Client: The target is the hydrogenase maturation factor HypA from an archaeon, a protein that helps deliver nickel to hydrogenase enzymes. The binder is a 76-residue minibinder. The two starting sequences are these.
Target, HypA: MHEFSAVQHVLNDLEKNPRDIKVKLGAMRADKEVFLSTLKEMRRGTDLESIRIEAEKIDAKGKCSCSFEGEIEVPGHVHFLRCPKCGEVCETVKGNELIIEDLENA
Binder, starting design: QSRRLEIFMRRLKRFLQFVRENFGPRDLREGIRIYFQRFRRRFGDDAEAFRQAIRNYLRENYPDYYDLFNDDDFFA

This is the structural model for those sequences.
């Protein structure tokens, strides 16, 4: 499941280098609020619990052979984007990212 | 050490309830796998006691996942 995969990736990164972070989360990976809640539950009672984690959603965008190109609303994690005009699987322009940045870049 | 096991089991129970409520029972197997894999290296010399406690809890509370709690590779 994409949601747990994204959470696991972030936790692995924090275990190697504990620090406050910002996560740019593609809408295809997970709902932002569910992602943050899952991270909170998995950190509870560990030395990572106090780390500040912020999340920023990256909207999903697709490009279709039918000439559609634009944002595609997704309800949660998806593996592919479907064109809202023709219904076919389209090229993912963005929305599948997981980018971890330090919050305190002094 | 039995205090460490008690605290871990309390956290695991809380996490599994969260997974069941927010993702549904179909995702419970994956939640258990990720939680166990995340924390298994912290078991140290107590690893077998932790694995057995987890198996007993799952056998008692999640009997529909019988194959999971008998899978030694899953808990390795």
């Amino acid at each position: 499941m994409h949601e747990f995969s994204a959470v696991q990736h972030v936790l692995n990164d924090l275990e190697k280098n504990p620090r406050d972070i910002k996560v740019k989360l593609g809408a295809m990976r997970a709902d932002k609020e569910v992602f943050l809640s899952t991270l909170k539950e998995m950190r509870r009672g560990t030395d990572l619990e106090s780390i500040r984690i912020e999340a920023e959603k990256i909207d999903a965008k697709g490009k279709c052979s039918c000439s559609f190109e634009g944002e595609i609303e997704v309800p949660g994690h998806v593996h592919f984007l479907r064109c809202p005009k023709c219904g076919e699987v389209c090229e993912t322009v963005k929305g599948n990212e997981l980018i971890i940045e330090d919050l305190e870049n002094a | 050490q039995s205090r460490r096991l008690e605290i871990f089991m309390r956290r695991l129970k809380r996490f599994l309830q969260f997974v069941r409520e927010n993702f549904g029972p179909r995702d419970l197997r994956e939640g258990i796998r990720i939680y166990f894999q995340r924390f298994r290296r912290r078991f140290g010399d107590d690893a077998e006691a932790f694995r057995q406690a987890i198996r007993n809890y799952l056998r008692e509370n999640y009997p529909d996942y019988y194959d999971l709690f008998n899978d030694d590779d899953f808990f390795a």

Client: How does the starting design sit on the target?

Consultant: The model doesn't settle on a placement, so no contact can be assigned to any binder residue yet. The binder itself is mostly helical, with many arginines and phenylalanines along its first two helices. Everything discussed here, structures and binding changes alike, is a computational model's prediction, not an observation.

Client: The first candidate is F15N + F18L, two swaps in the binder's helix 1. Neither phenylalanine has an assigned contact. Any binding benefit from the pair?

Consultant: None; the pair is a predicted liability, and the starting design stays the incumbent. The placement is still unsettled, so no contacts explain the drop. One swap trades an aromatic ring for a small polar group and the other trims a ring to a smaller greasy chain. A loss of greasy surface may be to blame, but the two effects can't be separated.

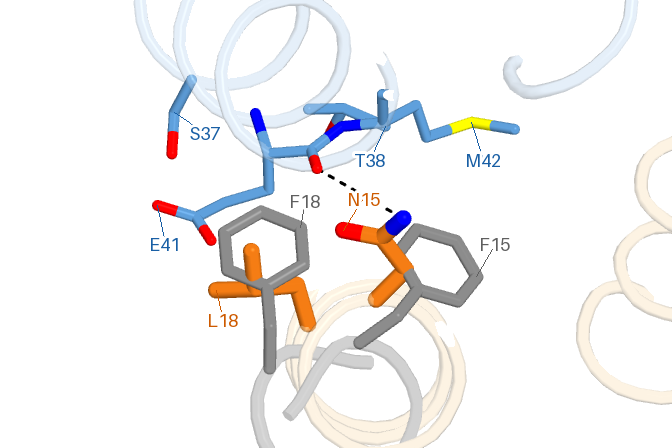
Close-up of F15N + F18L, with the old side chains gray, the new ones orange, and target residues Ser37, Thr38, Glu41 and Met42 blue. Each close-up shows one of several predicted models, with close polar atoms joined by dashes; the text follows the consensus of the predictions, so the two can differ.

Client: Next is R14E, also in helix 1. It reverses the charge on a residue whose partner, if any, is unknown. Is the variant better, worse, or the same as the incumbent for binding the target?

Consultant: Worse, by prediction, so Arg14 stays. The new glutamate has no dependable position either. A plausible reading is that this stretch of the binder favours a positive charge, but no contact is available to confirm it.

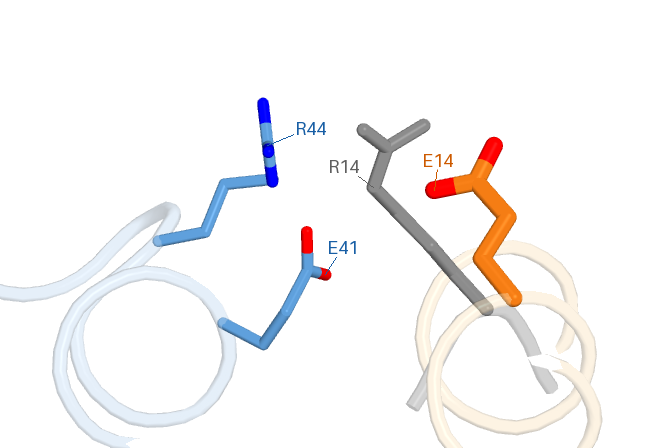
Close-up of R14E, with target residues Glu41 and Arg44 drawn.

Client: D67P puts a rigid proline in place of an acidic residue in helix 4, again with no contact known for the aspartate. What's the verdict?

Consultant: Neutral: predicted binding is about unchanged, and the incumbent keeps Asp67. Proline often disturbs a helix, yet the model registers little effect here. That would fit a position that matters little to binding, though the unsettled placement can't show it.

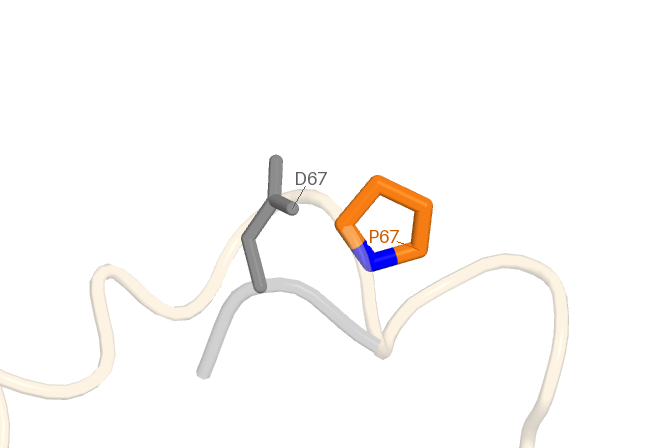
Close-up of D67P, with no target residue close enough to be drawn.

Client: Back to position 14 in helix 1, this time with R14L. The charge goes, but a fairly long greasy chain remains. Any binding benefit?

Consultant: No, binding is predicted to weaken, and the arginine is kept. No contacts can be read for Leu14. Since a neutral chain and a negative one both do worse here, the positive charge itself is a reasonable suspect.

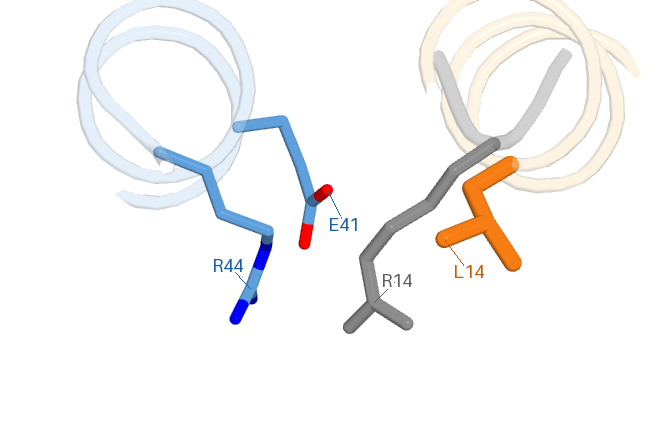
Close-up of R14L, with target residues Glu41 and Arg44 drawn.

Client: R42T, in helix 2, replaces a long charged side chain with a short polar one. Arg42 has no assigned partner at this stage. Better, worse, or the same as the incumbent?

Consultant: About the same, on the model's estimate, so the swap isn't carried forward. With neither version confidently placed, the contacts can't say why losing the charge costs so little.

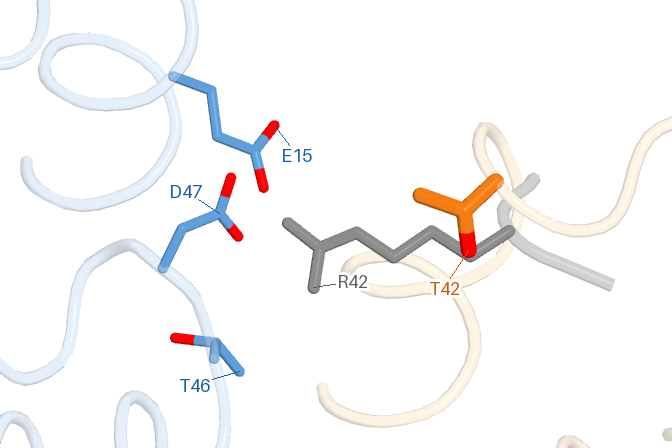
Close-up of R42T, with target residues Glu15, Thr46 and Asp47 drawn.

Client: D27E + E30L works near the start of helix 2. The first swap lengthens an acid; the second turns an acid into a greasy residue. Neither old side chain has a known contact. What's the verdict on the pair?

Consultant: Unfavourable, with weaker predicted binding; both original acids remain. The pair changes length at one position and charge at the other, and this candidate can't say which change hurts. No settled contacts help to decide.

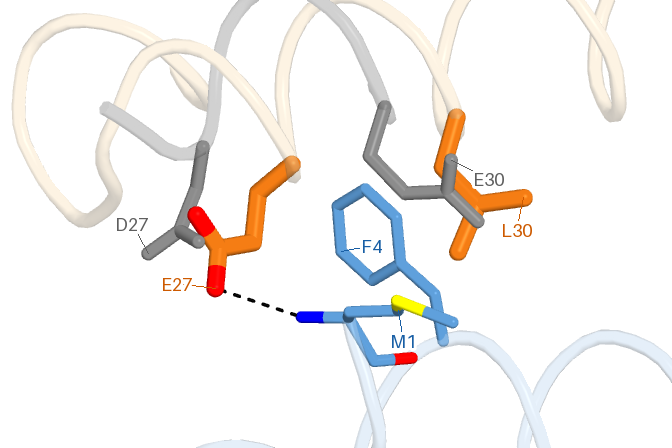
Close-up of D27E + E30L, with target residues Met1 and Phe4 drawn.

Client: E30D changes that second position alone. The acid stays but becomes one carbon shorter, and the glutamate's surroundings are still unresolved. Any binding benefit?

Consultant: No benefit, no harm, as far as the model can tell, so Glu30 stays in the incumbent. The charge is preserved, which may be why so little changes.

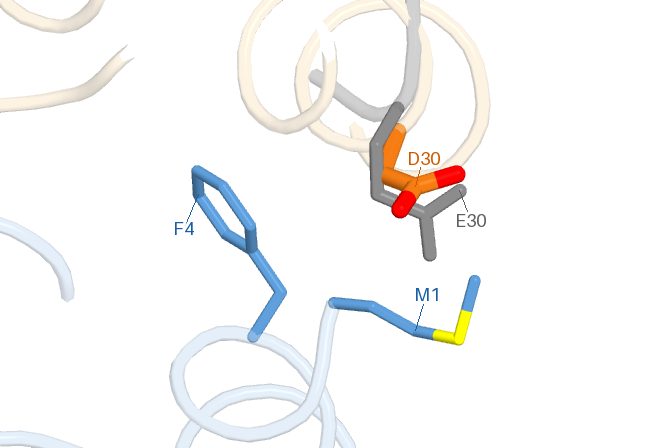
Close-up of E30D, with target residues Met1 and Phe4 drawn.

Client: G31T gives a side chain to a glycine in helix 2. Glycine has none of its own, and no contact is assigned there. Is the variant better, worse, or the same?

Consultant: Worse, in the model's ranking, and Gly31 is retained. Extra bulk where there was none could be the problem, but without a trusted placement that is only a guess.

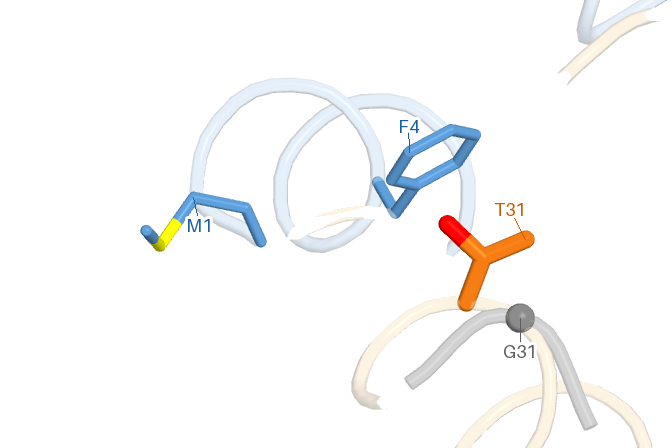
Close-up of G31T, with target residues Met1 and Phe4 drawn.

Client: R42F returns to position 42 in helix 2 and offers a large aromatic ring instead of the arginine, whose contacts are still unknown. What's the verdict?

Consultant: Neutral, with predicted binding roughly where it was, so Arg42 stays. Neither a small polar residue nor a large greasy one shifts the prediction here. The contacts offer no explanation.

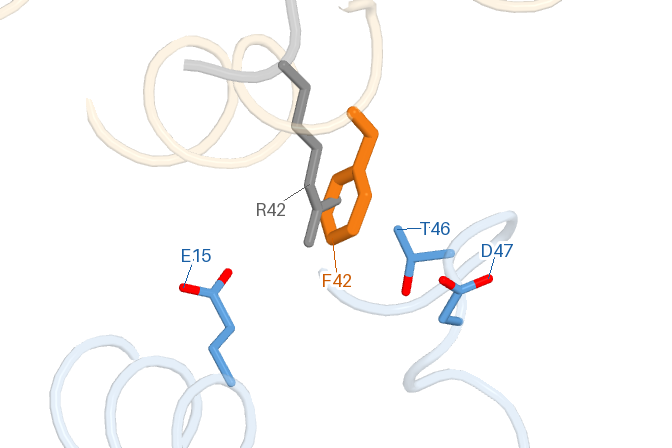
Close-up of R42F, with target residues Glu15, Thr46 and Asp47 drawn.

Client: I34M, in the middle of helix 2, exchanges one greasy side chain for a longer, more flexible one. Ile34 has no assigned contact. Any binding benefit?

Consultant: Yes, a predicted benefit, and the swap is carried forward. The model now also settles on a placement, with Met34 resting against the target's Phe4, Gln8 and Met42. A flexible greasy chain suits a largely greasy patch, which probably contributes.

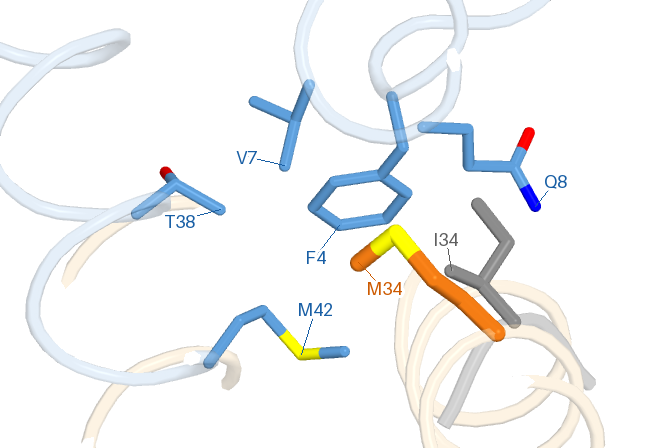
Close-up of I34M, with target residues Phe4, Val7, Gln8, Thr38 and Met42 drawn.

Client: With a placement to work from, D27S comes next, near the start of helix 2. In the incumbent, Asp27 makes only slight contact with the target's Phe4. Better, worse, or the same?

Consultant: Better, the model predicts, and Ser27 joins Met34 in the incumbent. The serine hydrogen-bonds to the target's Glu3 and sits more firmly against Phe4. Removing a negative charge close to the acidic Glu3 likely helps.

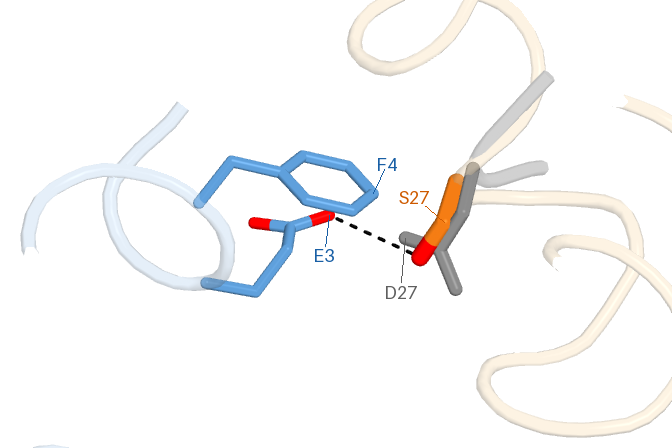
Close-up of D27S, with target residues Glu3 and Phe4 drawn.

Client: F15H, in helix 1, replaces a phenylalanine that lies against the target's Glu41 and Met42. Histidine is still a ring, but a smaller and more polar one. What's the verdict?

Consultant: Strongly unfavourable: predicted binding is far weaker, and the confident placement is lost with it. Phe15 stays. No new contacts can be read, but a polar ring is probably a poor match for Met42.

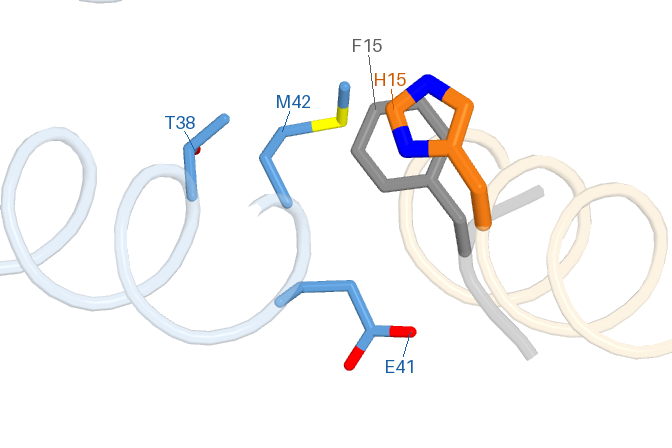
Close-up of F15H, with target residues Thr38, Glu41 and Met42 drawn.

Client: R14F + F18Y changes two helix 1 residues. Arg14 forms a salt bridge with the target's Glu41 and lies against Arg44, whose like charge is close by. Phe18 touches Ser37, Thr38 and Glu41. Any binding benefit from this pair?

Consultant: None; it's a large predicted setback, and the model no longer finds a dependable placement. Both original residues stay. Losing the charge that pairs with Glu41 is a likely factor, but the added hydroxyl on residue 18 can't be cleared of blame.

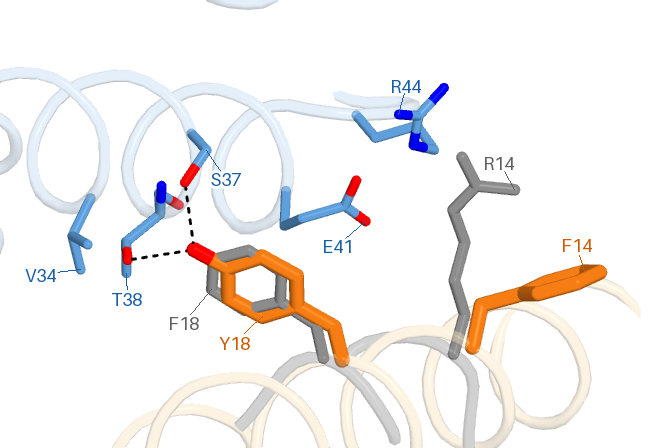
Close-up of R14F + F18Y, with target residues Val34, Ser37, Thr38, Glu41 and Arg44 drawn.

Client: R11N, in helix 1, removes an arginine that hydrogen-bonds to the backbone of the target's Gly45 and rests on that residue. Is the variant better, worse, or the same as the incumbent?

Consultant: Better, according to the prediction, despite the lost hydrogen bond, so Asn11 is carried forward. It now lies against the target's Arg44. Elsewhere, the binder's Arg41 gains a hydrogen bond to Asn12 and Arg42 touches Thr46, while Phe15 loses Glu41 and Phe39 loses Thr46. Having one less positive charge near Arg44 may be what helps.

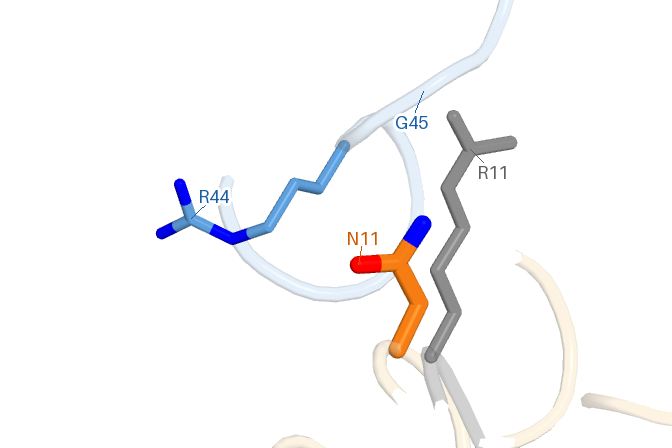
Close-up of R11N, with target residues Arg44 and Gly45 drawn.

Client: L12F + R38F adds a phenylalanine to each of the first two helices. Leu12 has no steady contact with the target. Arg38 is busy: it touches Leu11 and Met42, hydrogen-bonds to Asn12 and forms a salt bridge with Glu15. What's the verdict?

Consultant: Favourable: binding is predicted to improve, and both swaps enter the incumbent. Phe38 covers the target's Leu11, Glu15, Met42 and Leu48, while Phe12 still touches nothing steadily. Arg42 picks up a salt bridge with Glu15, Arg14 packs against Glu41 and Phe39 regains Thr46, though Arg41 drops its hydrogen bond to Asn12. A ring among greasy residues is a sensible explanation, but the pair was tested together.

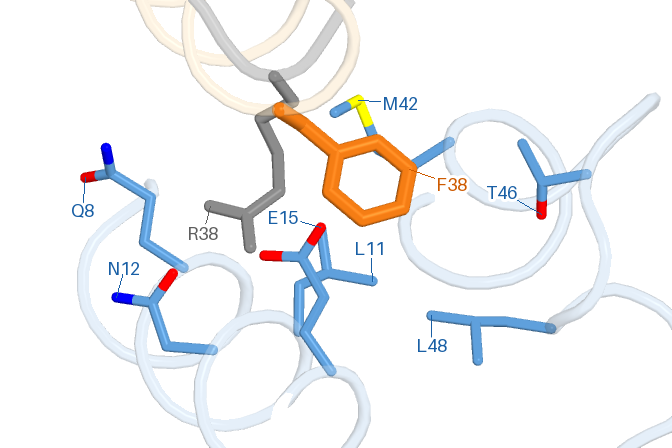
Close-up of R38F, with target residues Gln8, Leu11, Asn12, Glu15, Met42, Thr46 and Leu48 drawn.

Client: N61E puts a negative charge in helix 3, where Asn61 has no steady contact with the target. Any binding benefit?

Consultant: No gain and no loss to speak of in the prediction, so Asn61 stays. The glutamate doesn't reach the target steadily either, which fits the flat result.

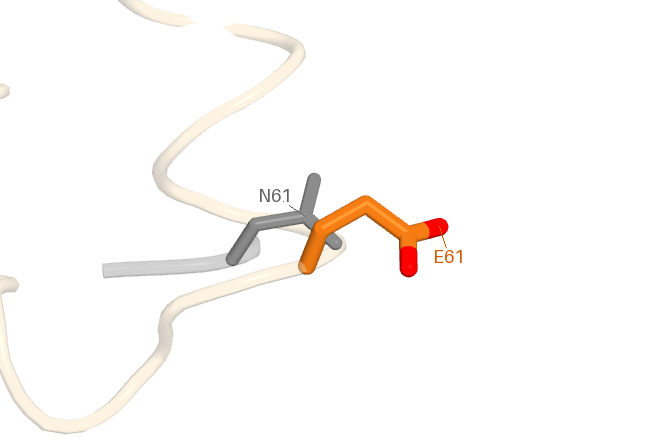
Close-up of N61E, with no target residue close enough to be drawn.

Client: A76Q changes the binder's last residue, in a loop. Ala76 makes no steady contact. Better, worse, or the same?

Consultant: About the same, by the model's reckoning, and the alanine is kept. Gln76 is longer and polar, yet it finds no steady partner on the target.

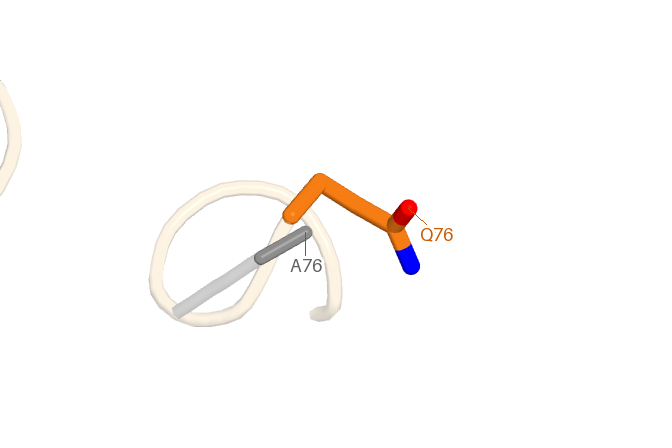
Close-up of A76Q, with no target residue close enough to be drawn.

Client: E21R + F38R pairs a charge reversal in helix 1, at a residue without steady contacts, with a return to arginine at position 38 in helix 2. Phe38 currently covers Leu11, Glu15, Met42 and Leu48. What's the verdict?

Consultant: Unfavourable, with weaker predicted binding, so Glu21 and Phe38 remain. Arg38 regains its salt bridge with Glu15 and hydrogen bonds to Asn12 and the backbone of Leu11, but no longer touches Leu48. Glu30 gains a hydrogen bond to the backbone of Glu3, while Ser27 loses its own to Glu3 and Met34 loses Val7. The lost greasy contact may outweigh the new polar ones, though Arg21 could also play a part.

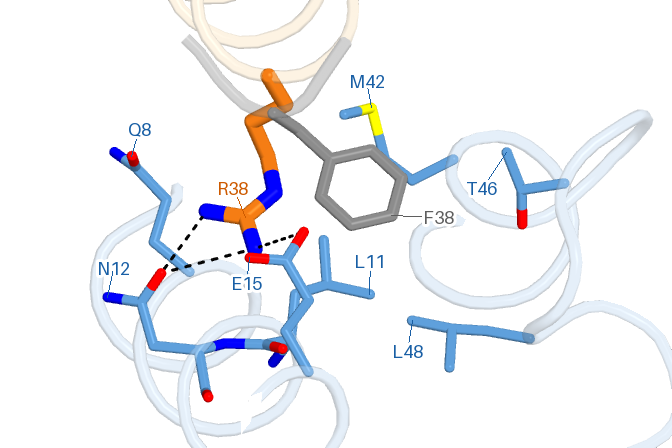
Close-up of F38R, with target residues Gln8, Leu11, Asn12, Glu15, Met42, Thr46 and Leu48 drawn.

Client: That completes the candidates. Which design is best overall?

Consultant: The incumbent carrying I34M, D27S, R11N and L12F + R38F. It is predicted to bind far better than the starting design, with a confident placement, though whether it really binds is unknown.
Final design: QSRRLEIFMRNFKRFLQFVRENFGPRSLREGIRMYFQFFRRRFGDDAEAFRQAIRNYLRENYPDYYDLFNDDDFFA

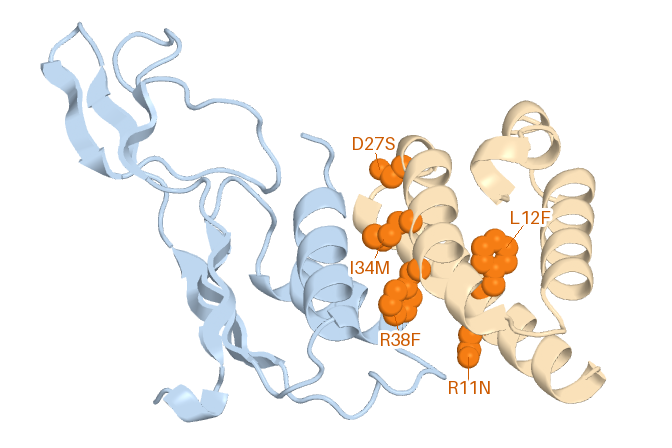
The whole final complex, with the target pale blue, the binder pale orange, and the side chains that differ from the start shown as orange spheres.

Client: What does this target want from a binder?

Consultant: The predictions favor two neighbouring binder helices that combine a greasy centre with well-placed positive charges. At the centre, Met34 and Phe38 cover Phe4, Val7, Leu11, Met42 and Leu48 on the target. Flexible or aromatic greasy side chains suit these positions. The case for Phe38 is supported from both directions, but each test included a second swap. From helix 1, Phe15 meets Met42, Phe18 meets Ser37, Thr38 and Glu41, and Phe23 meets Phe4 and Val34. Position 15 should stay greasy and aromatic: histidine alone is predicted to be very costly. Position 18 was changed only alongside others, so its preference is less certain.

Client: And the charges?

Consultant: They work best matched to the target's acids. Arg14 pairs with Glu41, and every replacement tried there ranks worse, although phenylalanine came with a second swap. Arg41 and Arg42 reach Glu15, and Arg42 also reaches Asp47. Position 42 still tolerated threonine and phenylalanine, but those tests came before the placement settled. More arginine isn't automatically better: asparagine is preferred at position 11, beside the target's Arg44. Near Glu3, a small polar serine at position 27 is favoured over aspartate.

Client: What should a designer avoid?

Consultant: The predictions advise against polar replacements for Phe15, loss of the positive charge at position 14, and added bulk at Gly31, though the contacts don't explain that last case. Changes at positions 61 and 76, away from the interface, offer little either way.